The target is a STAS/SEC14 domain-containing protein from unclassified Ruegeria.

Target sequence: MYKVLDQSEGNVLGLEISGKIDITQERELIAKAEAILKDHDKIRLLVVVDKGLSATFEAAKTDMAWVIKNVKKLGKLAIVADNAFLGHLVEIDAKFASMLDIGEKHFTTDEVDEAWAWIKA

Starting antibody Fv, numbered sequentially along each chain: VH: EVQLVESGGGLVQPGGSLRLSCAASGFDVDDYLIHWVRQAPGKGLEWVAYIFSLISFTYYADSVKGRFTISADTSKNTAYLQMNSLRAEDTAVYYCARDDFKGDPGVFDYWGQGTLVTVSS VL: DIQMTQSPSSLSASVGDRVTITCRASQSIDDDLAWYQQKPGKAPKLLIYSASTLQSGVPSRFSGSRSGTDFTLTISSLQPEDFATYYCQQGWDFPATFGQGTKVEIK

Predicted starting complex, target first:
């Protein structure tokens, strides 16, 4: 399940994600991002991953397909999560950072204010 | 010079298997999406699958999901399509095509010459 | 899946004619439409992407336009080498889908 964060504004979409995202919720998230892109050339995403999240890489497949399709329209991506979850992303992030010309940054859950400052800068 | 060369087509019985190759030159397959698109005799074009080999991400049409597997060997700059449980309706010329997703995602700017797969008893 | 409806299915025209081929998407696809030319026994060749952008090396007699979900390929002055089948293709969502094709015959 997901929650849109109150700090979202303009071309910045903040999300808190916990547990499992089903296909219906995935389509809702995509529709929200695409609604922003009707009014803006680029979207910026801040994603807070709750400690309770237990997703397989299979569950992330639809998100990755959307990111690949929309990489040109993605200005910045901030991921806020605990160190264990961030550790699972290291190999993929290294490949993305070298390949995709987007601003991507990781923040620990103690750094959420820094994440908001960075995504809005 | 950008070039894609398919190979491995041929005659196979229903229920059989075949592996197609797509050898790329003039670019690194890790920097692009590689698609397979097929064309049944006298028919139009049908998208089959793509791979983003940098992160081993794959995406399939429903008509082939579970039967076809797309893969890549980056050391050989080559993508593959493993086709299992072949059916008569899989009879087609199979093209591989390049997609510069960082520029214009979903656009096939270079195509191979195609390789014919015939599934017949 | 996004359906692409292409018309006409075939046409005959003389050298020098203005030829227009249309393609309609079953939903909004923004500008994510490409046009391909395919000659007999050959692979498709990209002509136009992003609805109206001409691919490098493609003659300027080819042009593309969009009005909502309706897309048009225009050949301003048909040449003998333009005998081919033309396909539209949406790149908005996967599976990528193609129109059924338009065969252009030159008299």

Every structure and effect described here comes from computational prediction of the interface, not from measurement.

## Mutant 1

Heavy-chain Gly103Gln + Pro105Tyr, in CDR-H3, is predicted to be advantageous. Gln103 keeps the backbone hydrogen bond to target Lys72. Pro105 contacted only target Lys69, whereas Tyr105 also reaches Ile68. This wider nonpolar contact may outweigh the loss of heavy-chain Lys102's hydrogen bond to the target Met99 backbone. The pair becomes the baseline.

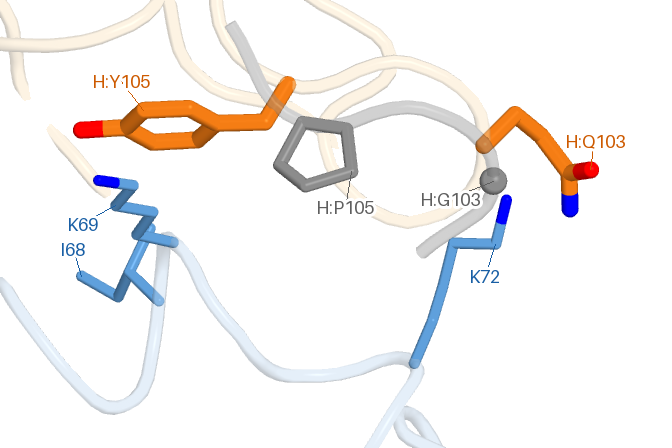
Heavy-chain Gly103Gln + Pro105Tyr with target Ile68, Lys69 and Lys72; in close-ups, old side chains are gray, new ones orange and target residues blue. In every panel, a dashed line is a polar contact in that particular model; the text goes by what most predictions agree on, which may be fewer bonds.

## Mutant 2

Predicted affinity falls sharply with heavy-chain Leu33Val + Tyr105Phe. The shorter Val33, in CDR-H1, loses target Ile68, while Phe105 keeps Ile68 and Lys69 and adds Ala65. The pose shifts, and new salt bridges to target Lys69 and Lys95 apparently fail to offset lost CDR-H2 contacts with Lys61, Met64 and Met99.

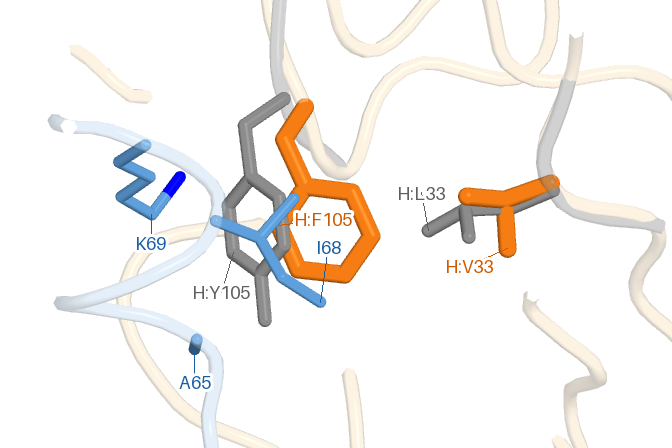
Heavy-chain Leu33Val + Tyr105Phe with target Ala65, Ile68 and Lys69, the old binder overlaid on the new pose.

## Mutant 3

Heavy-chain Tyr50Asp + Phe57Tyr, in CDR-H2, is predicted to be highly damaging. Asp50 loses tyrosine's marginal contact with target Ala65 and Ile68, and Tyr57 retains Met64, Ala65 and Ile68 but not Lys61. Heavy-chain Leu54 and Ile55 also lose target Met99 and Phe96, respectively. Added polarity may unsettle this largely nonpolar surface, despite new salt bridges to target Lys95.

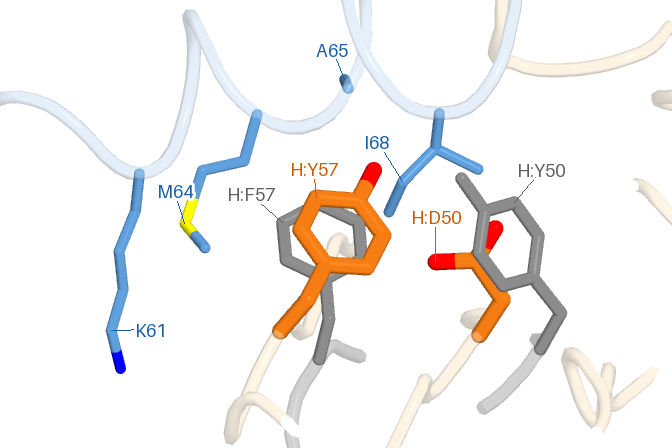
Heavy-chain Tyr50Asp + Phe57Tyr with target Lys61, Met64, Ala65 and Ile68.

## Mutant 4

With heavy-chain Ile55Phe + Tyr105Gly, predicted affinity is far lower. In the baseline, Ile55 meets target Met64 and Phe96, and Tyr105 covers Ile68 and Lys69. The mutant cannot be placed reliably, so its contacts are unknown. Glycine removes the ring and may loosen CDR-H3, but the two effects cannot be separated.

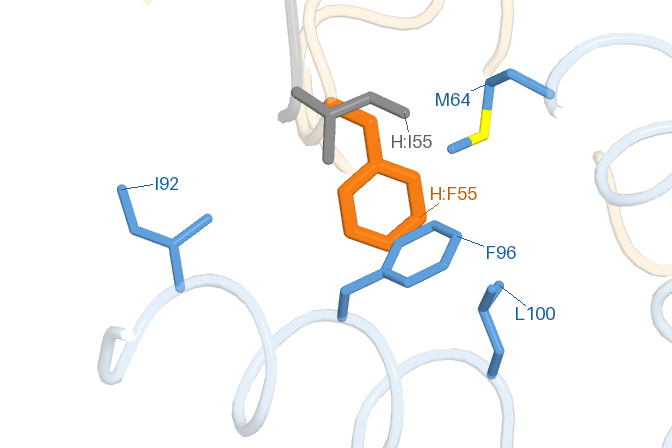
Heavy-chain Ile55Phe with target Met64, Ile92, Phe96 and Leu100, the mutant overlaid on the earlier pose.

## Mutant 5

Heavy-chain Phe57Met + Phe101Trp lowers predicted affinity. Met57 keeps target Met64 and Ile68 but gives up Lys61 and Ala65. Trp101, in CDR-H3, adds target Met99 to Ile68, Val71 and Leu100, yet heavy-chain Leu33 loses Ile68 and heavy-chain Phe52 loses Met99. Methionine may cover the helix less well, or tryptophan may crowd its neighbors.

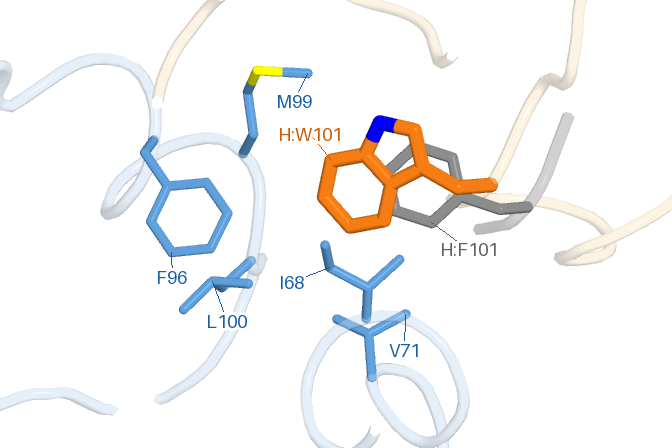
Heavy-chain Phe101Trp with target Ile68, Val71, Phe96, Met99 and Leu100.

## Mutant 6

Heavy-chain Leu54His + Tyr105Gly brings a steep fall in predicted affinity. The antibody adopts a different pose: position 54 moves from target Met99 to Ile68, and position 105 trades Ile68 and Lys69 for a backbone hydrogen bond to Lys61. Both Gly105 mutants forfeit the baseline pose, suggesting that a side chain here helps to hold it.

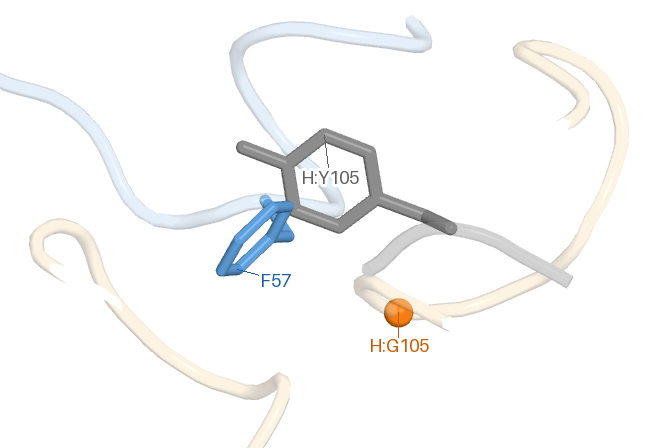
Heavy-chain Tyr105Gly with the target's Phe57, the old binder overlaid on the new pose.

## Mutant 7

Predicted affinity is much lower for heavy-chain Phe101Val + Tyr105His. The pose shifts, leaving Val101 against target Met64 and Ala65 instead of Ile68, Val71 and Leu100. His105 leaves Ile68 and Lys69, its backbone bonding to target Lys61, and the antibody's backbone hydrogen bonds to Lys69 and Lys72 disappear. The smaller side chains probably anchor CDR-H3 poorly.

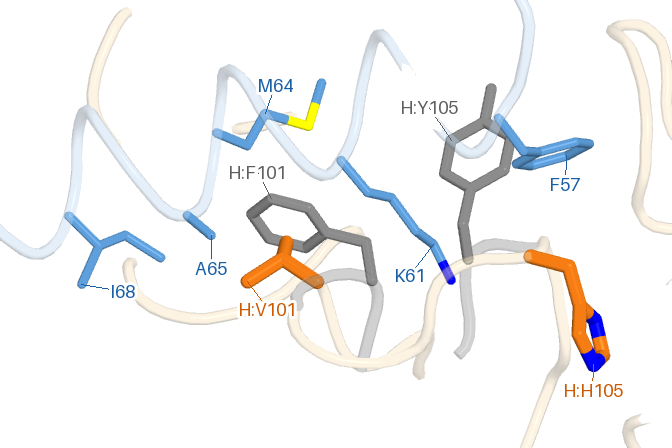
Heavy-chain Phe101Val + Tyr105His with target Phe57, Lys61, Met64, Ala65 and Ile68, the old binder overlaid on the new pose.

## Mutant 8

Heavy-chain Asp30Ser + Phe52Ile is predicted to be very damaging. Ser30, in CDR-H1, grazes target Met99 as aspartate did, and Ile52 keeps Ile68 and Met99. The one loss, between heavy-chain Phe57 and target Ile68, hardly explains so large an effect.

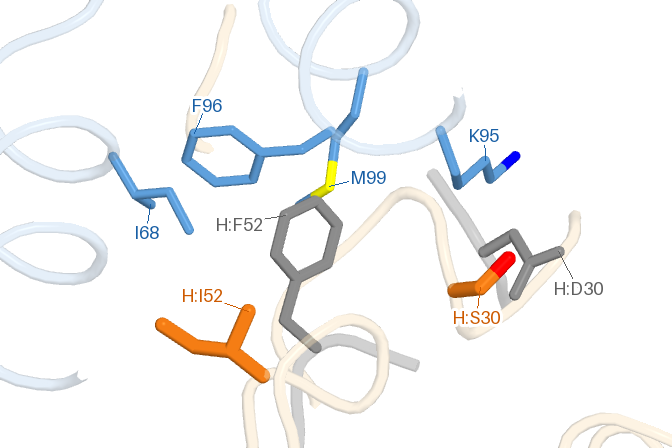
Heavy-chain Asp30Ser + Phe52Ile with target Ile68, Lys95, Phe96 and Met99.

## Mutant 9

With heavy-chain Phe101Tyr + Tyr105Pro, predicted affinity falls. Tyr101 keeps target Ile68 and Val71 but loses Leu100, perhaps because a hydroxyl suits that nonpolar site poorly. The restored Pro105 again contacts Lys69 without Ile68. Either loss could contribute.

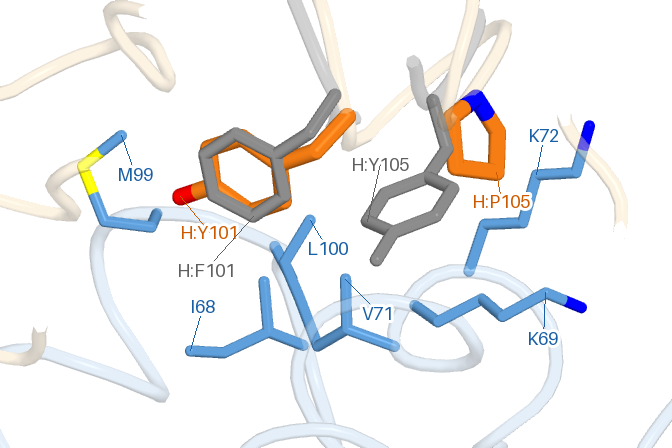
Heavy-chain Phe101Tyr + Tyr105Pro with target Ile68, Lys69, Val71, Lys72, Met99 and Leu100.

## Mutant 10

Light-chain Trp92Tyr + Pro95Ile, in CDR-L3, raises predicted affinity. Tyr92 preserves the backbone hydrogen bond to target Lys69, and position 95 makes no lasting contact before or after. The gains lie elsewhere: light-chain Phe94 now meets target Thr62 and Ala65, and heavy-chain Tyr59 meets Ala65. Replacing proline may let the loop settle closer, although neither mutation is tested alone. Both join the baseline.

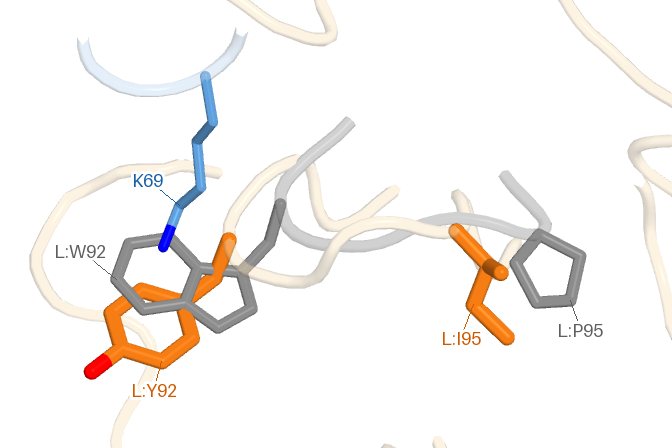
Light-chain Trp92Tyr + Pro95Ile with target Lys69.

## Mutant 11

Predicted affinity drops substantially with heavy-chain Tyr50Phe + Phe57Gln. Phe50 no longer brushes target Ala65 and Ile68. Gln57 keeps Met64 and Ile68, adding Asp63 and a hydrogen bond to the Met64 backbone, but loses Lys61 and Ala65. Heavy-chain Thr58 and Tyr59 also release target Lys61, suggesting that a polar bond substitutes poorly for the ring's broad coverage.

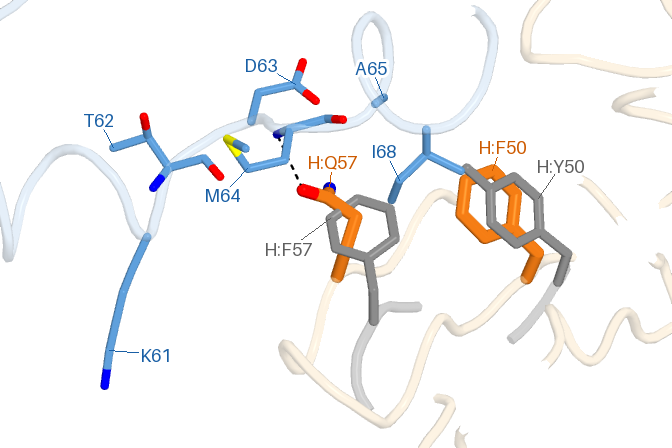
Heavy-chain Tyr50Phe + Phe57Gln with target Lys61, Thr62, Asp63, Met64, Ala65 and Ile68.

## Mutant 12

For heavy-chain Phe52Leu + Ile55Phe, predicted affinity is higher. Leu52 keeps target Ile68 but gives up Met99. Phe55 extends isoleucine's contacts with Met64 and Phe96 to Lys95 and Met99, and heavy-chain Phe101 also gains Met99. The smaller residue at 52 may make room for the ring at 55. The pair is carried forward, and shows that Phe55, also present in mutant 4, can be accommodated.

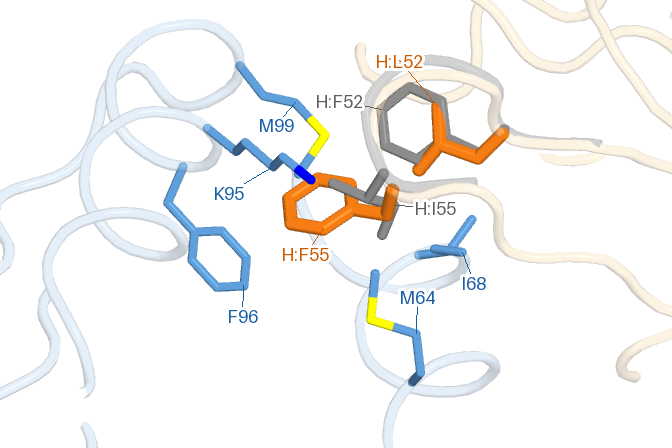
Heavy-chain Phe52Leu + Ile55Phe with target Met64, Ile68, Lys95, Phe96 and Met99.

## Mutant 13

Heavy-chain Tyr50Phe + Leu54Ala is predicted to be strongly damaging. Leu54 lay against target Lys95 and Met99, with a backbone hydrogen bond to Lys95; alanine scarcely reaches either. Phe50 again loses its faint contacts, and heavy-chain Leu33, Thr58 and Tyr59 lose target Ile68, Lys61 and Ala65, respectively. Either mutation may loosen the fit, which a new salt bridge to target Lys95 does not rescue.

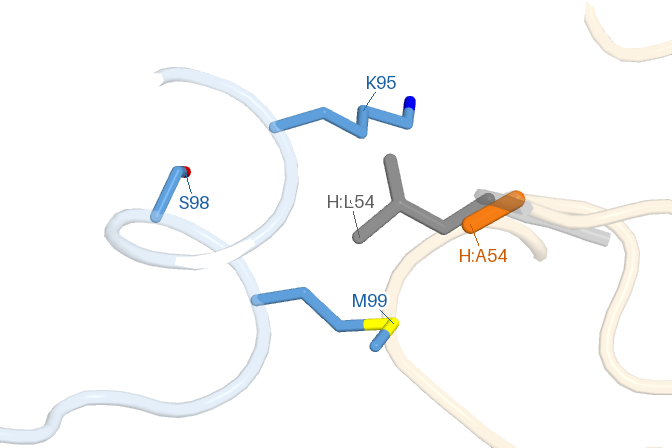
Heavy-chain Leu54Ala with target Lys95, Ser98 and Met99.

## Mutant 14

Heavy-chain Leu52Glu + Tyr105Trp gives far lower predicted affinity. Glu52 keeps target Ile68 and adds Met99, while Trp105 retains Ile68 and Lys69. One backbone hydrogen bond forms to target Lys69 and another, to Lys61, is lost. Burying a carboxylate between nonpolar residues is a plausible cost, though tryptophan's bulk may contribute.

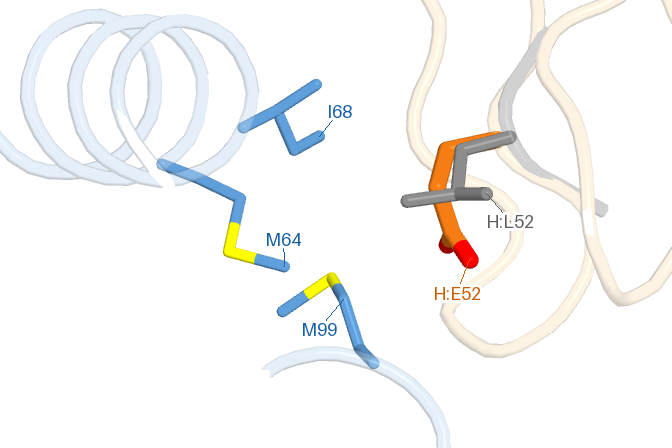
Heavy-chain Leu52Glu with target Met64, Ile68 and Met99.

## Final design

Mutant 12 is the best overall, with a confidently modelled interface and far higher predicted affinity than the start. It carries heavy-chain Phe52Leu + Ile55Phe + Gly103Gln + Pro105Tyr and light-chain Trp92Tyr + Pro95Ile.

Final sequence: VH: EVQLVESGGGLVQPGGSLRLSCAASGFDVDDYLIHWVRQAPGKGLEWVAYILSLFSFTYYADSVKGRFTISADTSKNTAYLQMNSLRAEDTAVYYCARDDFKQDYGVFDYWGQGTLVTVSS VL: DIQMTQSPSSLSASVGDRVTITCRASQSIDDDLAWYQQKPGKAPKLLIYSASTLQSGVPSRFSGSRSGTDFTLTISSLQPEDFATYYCQQGYDFIATFGQGTKVEIK

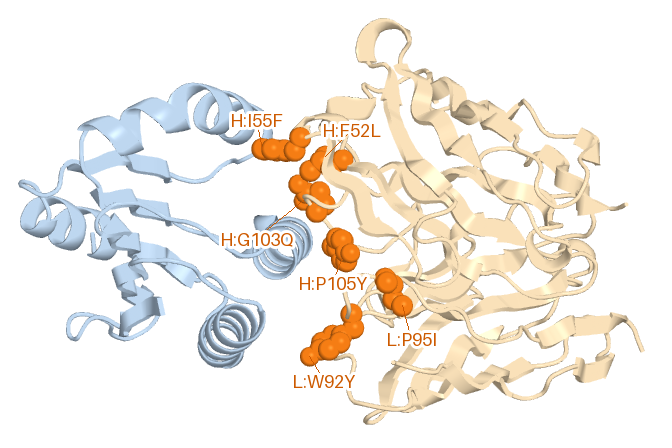
The final complex, with the target pale blue, the binder pale orange and side chains that differ from the start as orange spheres.

The predictions favor broad nonpolar coverage of a helical surface centered on target Ile68 and Met99. In the heavy chain, this means leucines at 33 and 52 against Ile68, and Leu54 and Phe55 against Lys95 and Met99. Aromatic rings are favored at heavy-chain 57 (target Lys61, Met64, Ala65, Ile68), 101 (Ile68, Val71, Met99) and 105 (Ile68, Lys69). Light-chain Phe94 extends coverage to target Thr62, Ala65, Trp66 and Lys69, while the antibody backbone hydrogen-bonds to target Lys61, Lys69, Lys72 and Lys95.

Because all mutations come in pairs, preferences at single positions remain inferences. The predictions disfavor shrinking heavy-chain 33, 54, 101 or 105, placing a charge at 52, and replacing Tyr50 or Phe57. Even other aromatics at heavy-chain 57, 101 and 105 appear only in mutants of lower predicted affinity, as do new salt bridges to target Lys95.